# Fifteen mutations at a leucine-centered site on a DnaJ domain protein

A single leucine, lying on a helix with an alanine and a lysine close by, is the hub of this site: five side chains of the starting binder pack against it. The target is a DnaJ domain protein from Cyanophyceae, and the sequence shown may be one domain of it. The structures and binding effects described here are all computed; none has been measured.

Target sequence: MVRQLQPPPRLSVKELQKAIYNHFGVKNAAELRKSASFKLATSGMGKLSLSNIDDLERIYRQHIGILPNEEGEEGYGCINGINIFKYDLPWRVFGLDPDRATNEDIKAAFYRLSKIYHPDSPTGDDKIFQRLTLFYKSLTEKFEQWL

Starting binder, 94 residues: MISLLEFLERVQEAYERLESEGLEKEPEAIVRAAKSAGPEEVSGESREKAERLIEILEKNPSKRKEFIKMLRVVRSRGRNPYYFKQLIKLFLEE

The leucine is the target's Leu40. Around it are the target's Ala36, Ser37, Lys39 and Ala41. To one side lie Gln62 and His63, and to another Phe143 and Trp146. The binder covers this surface mainly with helix 4 (Glu66, Met70, Val73, Arg77) and helix 5 (Pro81 to Leu90), with Leu5 of helix 1 on Phe143.

## 1. M70K

Met70, on the binder's helix 4, packs on the target's Ala36 and Leu40. What happens when a lysine takes its place?

The mutant is predicted to bind more weakly, so Met70 stays. The model does not settle on a reliable arrangement, so no new contacts can be read. A likely reason is charge: lysine brings a positive group to a spot lined by two nonpolar side chains.

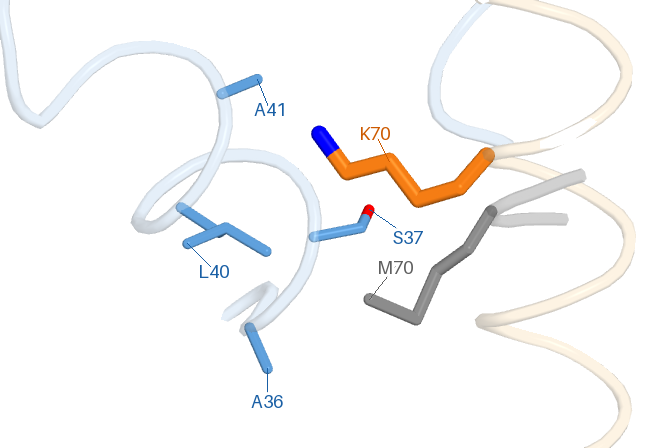
Close-up of M70K, with the old side chain in gray, the new one in orange and the target's Ala36, Ser37, Leu40 and Ala41 in blue. In every panel, a dashed line is a polar contact in that particular model; the discussion ignores those that don't recur across predictions.

## 2. Y83W + L87A

Both residues sit on the binder's helix 5. Tyr83 packs on the target's Leu40, Ala41 and His63 and hydrogen-bonds to Gln62; Leu87 packs on Leu40. How does the pair of mutations fare?

This mutant is also expected to bind more weakly, and neither mutation is kept. Again the modelled arrangement is too uncertain to read. Alanine is much smaller than leucine and may leave Leu40 less well covered, but the pair cannot show which mutation is responsible.

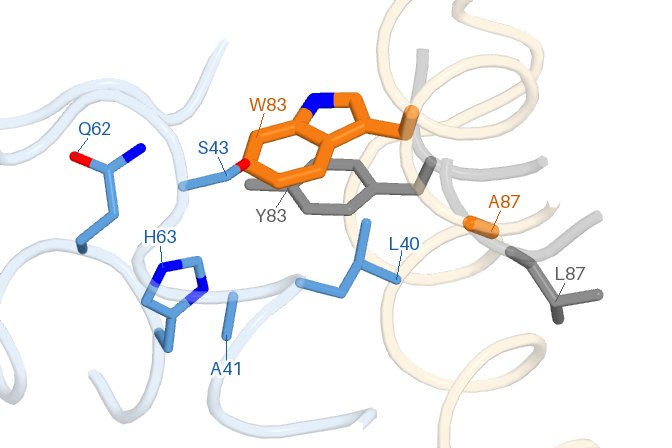
Close-up of Y83W and L87A, with the target's Leu40, Ala41, Ser43, Gln62 and His63.

## 3. F84Y

Phe84, on the binder's helix 5, has no steady contact with the target. Does adding a hydroxyl group to its ring matter?

The mutant is predicted to bind more tightly and becomes the best design so far. Tyr84 now lightly touches the target's Phe143. Elsewhere, the binder's Asn80 gains a hydrogen bond to the backbone of Ser138 and its Glu94 a salt bridge with Lys39, while Tyr82 no longer packs on Trp146. Tyrosine keeps the aromatic ring and adds polarity, which may suit a position only partly covered by the target.

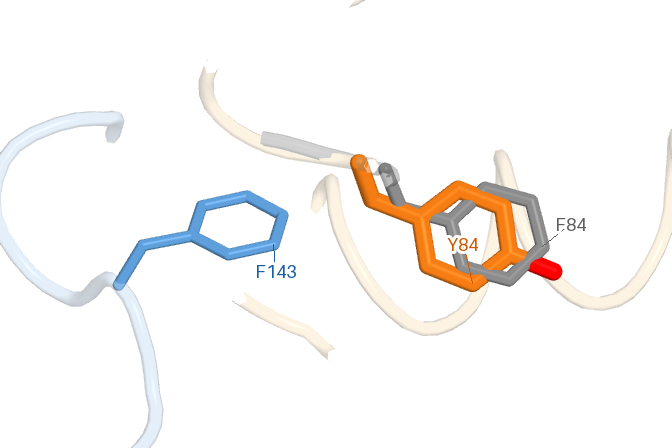
Close-up of F84Y, with the target's Phe143.

## 4. L90I

Leu90, near the end of the binder's helix 5, packs on the target's Lys39 and Leu40. Isoleucine has the same number of atoms, arranged differently. Does the shape count?

In the model it does: the mutant is predicted to bind more tightly, and Ile90 is carried forward. It keeps both contacts and adds Ala36, though Asn80 loses its hydrogen bond to the backbone of Ser138. The extra nonpolar contact probably helps.

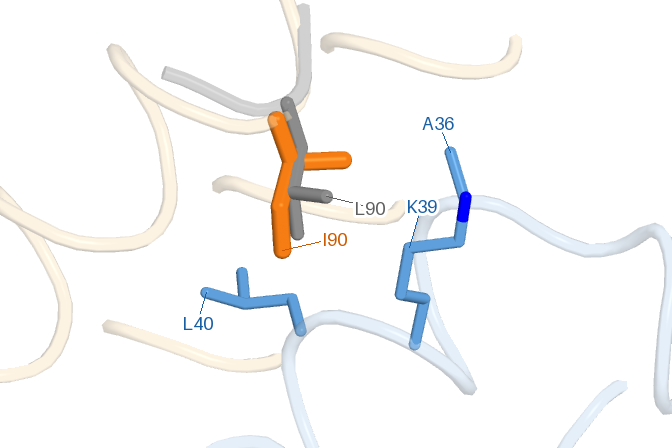
Close-up of L90I, with the target's Ala36, Lys39 and Leu40.

## 5. I90A

The same position again: the binder's Ile90 now packs on the target's Ala36, Lys39 and Leu40. What if it is cut back to alanine?

The computed binding is far weaker, and Ile90 stays. The mutant's arrangement is not modelled with confidence. Alanine is nonpolar too, so the likely problem is size: it is probably too small to cover what isoleucine covers.

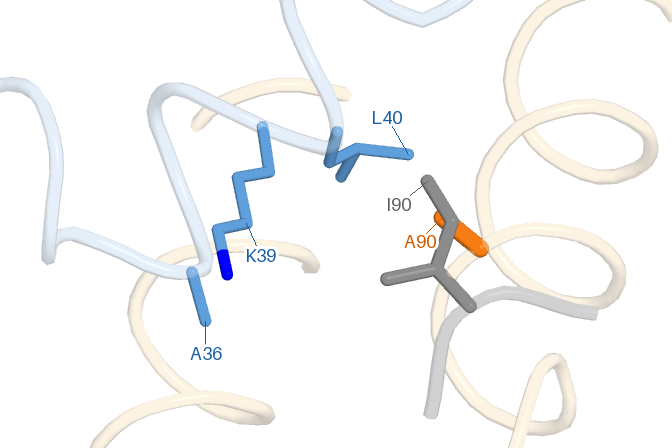
Close-up of I90A, with the target's Ala36, Lys39 and Leu40.

## 6. K69A + Y83W

Lys69, on the binder's helix 4, makes only light contact with the target's Phe24, Gly25 and Ser37. Tyr83 packs on Leu40 and His63 and hydrogen-bonds to Gln62. Y83W has appeared before, beside L87A. What does it do in this company?

This mutant is predicted to bind more tightly, and both mutations are carried forward. Trp83 packs on the target's Leu40, Ala41 and His63, without the bond to Gln62. Ala69 grazes Ser37, and the binder's Glu66 loses hydrogen bonds to Ser35 and to the backbone of Ala36 and Ser37. Tryptophan's larger aromatic surface may outweigh these losses, but the gain belongs to the pair.

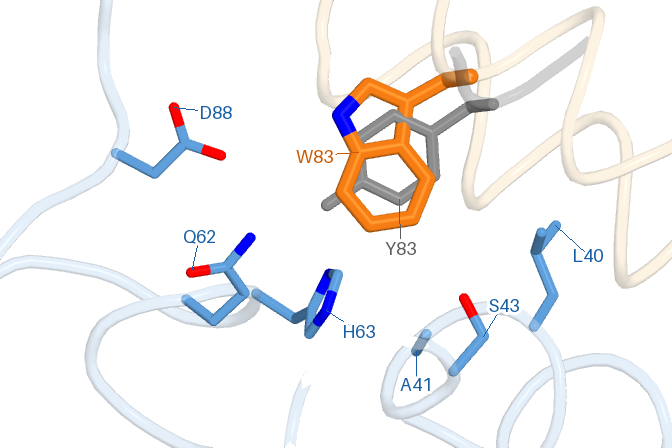
Close-up of Y83W, with the target's Leu40, Ala41, Ser43, Gln62, His63 and Asp88.

## 7. A69T + Y82N

Ala69 lightly touches the target's Ser37, and the binder's Tyr82, on helix 5, packs on Ser138. Can threonine and asparagine replace them?

The prediction is far weaker binding, so Ala69 and Tyr82 remain. No dependable contacts can be read for either new residue. Asparagine lacks tyrosine's large ring, which may cost packing, but threonine's share of the loss is unknown.

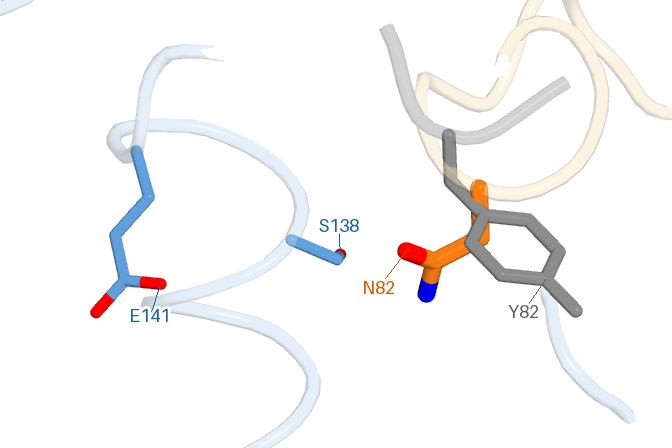
Close-up of Y82N, with the target's Ser138 and Glu141.

## 8. E94S

Glu94 is the binder's last residue, and in the best design so far it has no steady contact with the target. Does its charge matter?

Hardly, according to the model: the mutant is predicted to bind about as tightly as before, and Glu94 is retained. Ser94 has no steady contact either, which fits the lack of change.

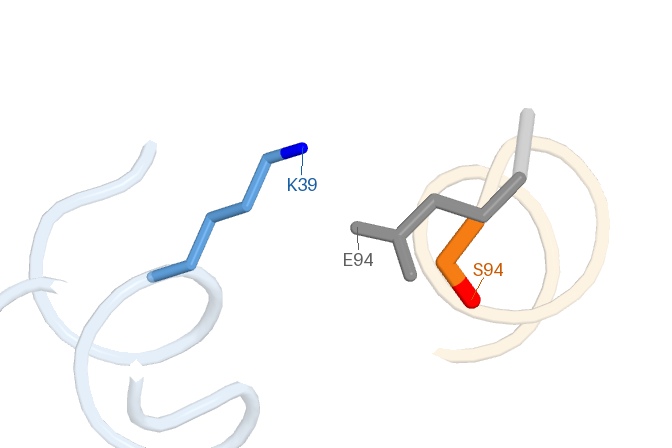
Close-up of E94S, with the target's Lys39.

## 9. W83L

Trp83 packs on the target's Leu40, Ala41 and His63. Would leucine, also nonpolar, serve as well?

The mutant is predicted to bind far more weakly, and Trp83 stays. The whole binder shifts, and Leu83 only grazes the target's Leu40 and Ser43. The binder's Leu5 moves from Phe143 to Trp146. Arg75 loses its salt bridge with Asp99, and Arg77 gives up its hydrogen bond to the backbone of Gln62 but packs on His63. Leucine is smaller and has no aromatic ring, so it probably cannot fill tryptophan's place.

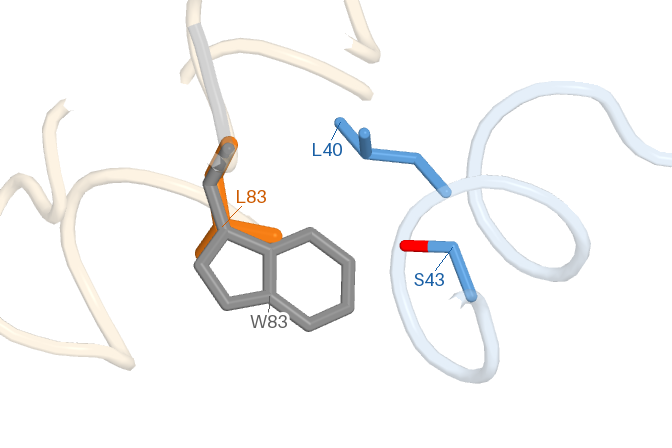
Close-up of W83L, the old binder laid onto the new pose, with the target's Leu40 and Ser43.

## 10. M70A

Met70 now packs on the target's Ala36, Ser37 and Leu40. Lysine has been tried here; what about a small, uncharged residue?

This mutant is predicted to bind far more weakly, and Met70 stays once more. The model gives no trustworthy contacts for Ala70. Lost bulk is the likely cause. Taken with M70K, the result suggests that this spot needs a side chain both large and uncharged.

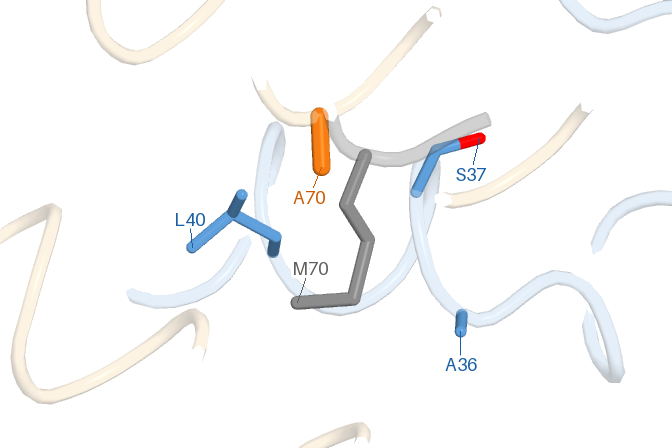
Close-up of M70A, with the target's Ala36, Ser37 and Leu40.

## 11. E66I + R77K

Both residues are on the binder's helix 4. Glu66 packs on the target's Ala36. The side chain of Arg77 hydrogen-bonds to the backbone of Gln62 and Asp88, and its own backbone bonds to Trp91. What do isoleucine and lysine do here?

Together they are predicted to weaken binding greatly, and neither is kept. The new contacts are too uncertain to describe. Lysine keeps arginine's positive charge but has fewer hydrogen-bonding groups, which may matter; the effect of E66I cannot be separated from it.

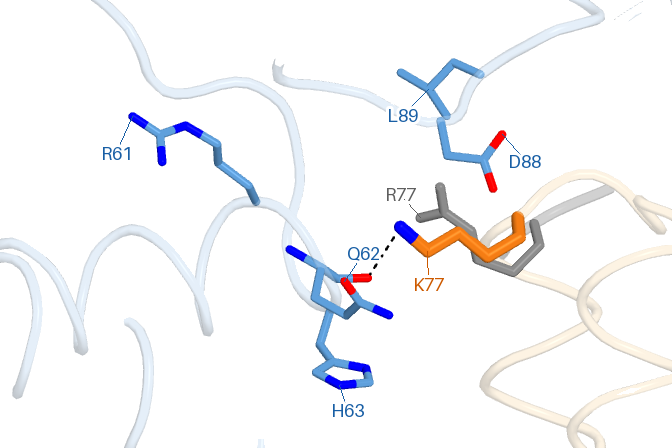
Close-up of R77K, with the target's Arg61, Gln62, His63, Asp88 and Leu89.

## 12. L5R

Leu5, on the binder's helix 1, packs on the target's Phe143. Can arginine do the same job?

The mutant is predicted to bind more weakly, and Leu5 is kept. Yet Arg5 still packs on Phe143, so the contacts alone do not explain the loss. The added charge beside a nonpolar ring may be part of the cost.

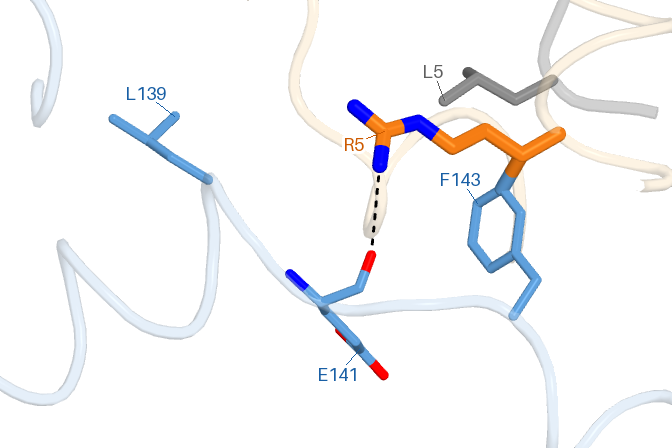
Close-up of L5R, with the target's Leu139, Glu141 and Phe143.

## 13. R77Q

Arg77 still bonds through its side chain to the backbone of the target's Gln62 and Asp88, and through its backbone to Trp91. Glutamine is polar but uncharged. Is that enough?

The mutant is predicted to bind more tightly, and Gln77 is carried forward. It keeps the hydrogen bond to the backbone of Gln62 and adds bonds to the side chains of Gln62 and His63, while the links to Asp88 and Trp91 go. The binder's Trp83 also packs on Gln62 now. A neutral polar side chain seems to suit these polar neighbors.

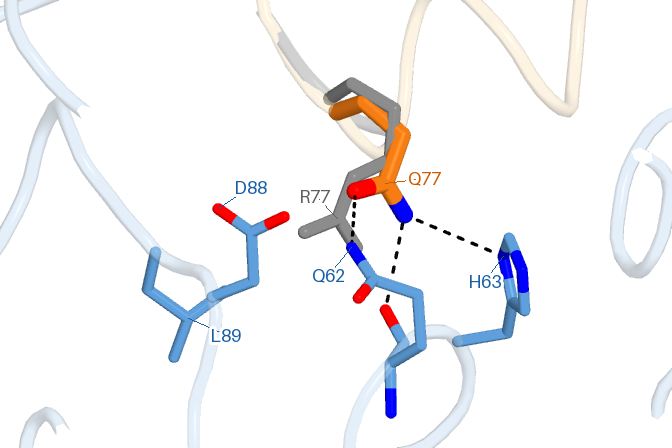
Close-up of R77Q, with the target's Gln62, His63, Asp88 and Leu89.

## 14. N80H

Asn80, in the loop before the binder's helix 5, packs on the target's Leu139. What follows if histidine replaces it?

Binding is predicted to be far weaker, and Asn80 stays. His80 only brushes the target's Ser138. The binder's Leu4 and Leu5 both lose Phe143, and Arg79 loses its hydrogen bond to the backbone of Pro98. Met70 gains packing on Ser37 and Gln77 on His63, evidently without making up the difference. Histidine's bulkier ring may fit poorly here.

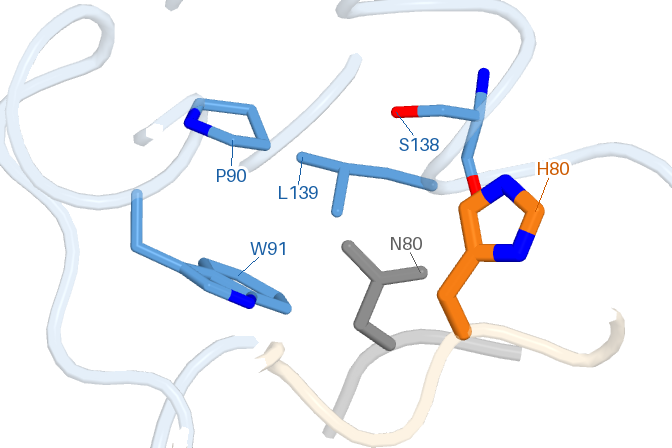
Close-up of N80H, with the target's Pro90, Trp91, Ser138 and Leu139.

## 15. K49Y + E66I

Lys49, on the binder's helix 3, lightly touches the target's Leu147, and Glu66 packs on Ala36. E66I returns with a new partner. How does this pair do?

The mutant is predicted to bind far more weakly, and neither mutation is kept. Its contacts cannot be read with confidence. E66I has now been part of two pairs with large predicted losses, which casts doubt on isoleucine there, but it has not been tested alone.

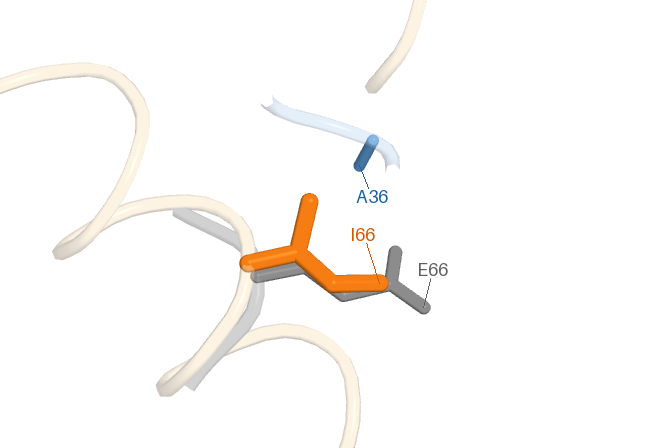
Close-up of E66I, the mutant laid onto the earlier design's pose, with the target's Ala36.

## The best design

The overall best is the R77Q mutant, which also carries F84Y, L90I, K69A and Y83W. It is predicted to bind far more tightly than the starting design.

Final binder: MISLLEFLERVQEAYERLESEGLEKEPEAIVRAAKSAGPEEVSGESREKAERLIEILEKNPSKRKEFIAMLRVVRSQGRNPYWYKQLIKIFLEE

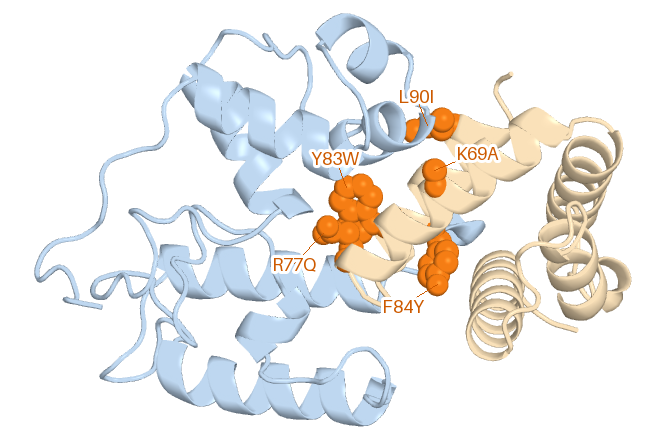
The whole final complex, with the target in pale blue, the binder in pale orange and the side chains that differ from the start as orange spheres.

## What this target wants from a binder

The predictions favor a broad nonpolar cover over the target's Leu40 and its neighbors. At position 70 they favor methionine over both lysine and alanine: large and uncharged. At position 90 they favor isoleucine, then leucine, with alanine far behind. At position 83, tryptophan is strongly preferred to leucine; its advantage over tyrosine is less certain, because Y83W was tried only in pairs, one better and one worse.

Beside Gln62 and His63, position 77 favors a neutral hydrogen-bonding side chain, glutamine over arginine. Near Phe143, the predictions favor leucine over arginine at position 5 and tyrosine over phenylalanine at position 84. By Leu139, asparagine at position 80 is much preferred to histidine.

What should be avoided is shrinking the side chains that cover Leu40 or putting charge among them. Keeping Glu66, Tyr82 and Leu87 is the cautious choice, since changes there were predicted to do harm only in pairs. The binder's last residue, position 94, appears free to vary, at least between glutamate and serine.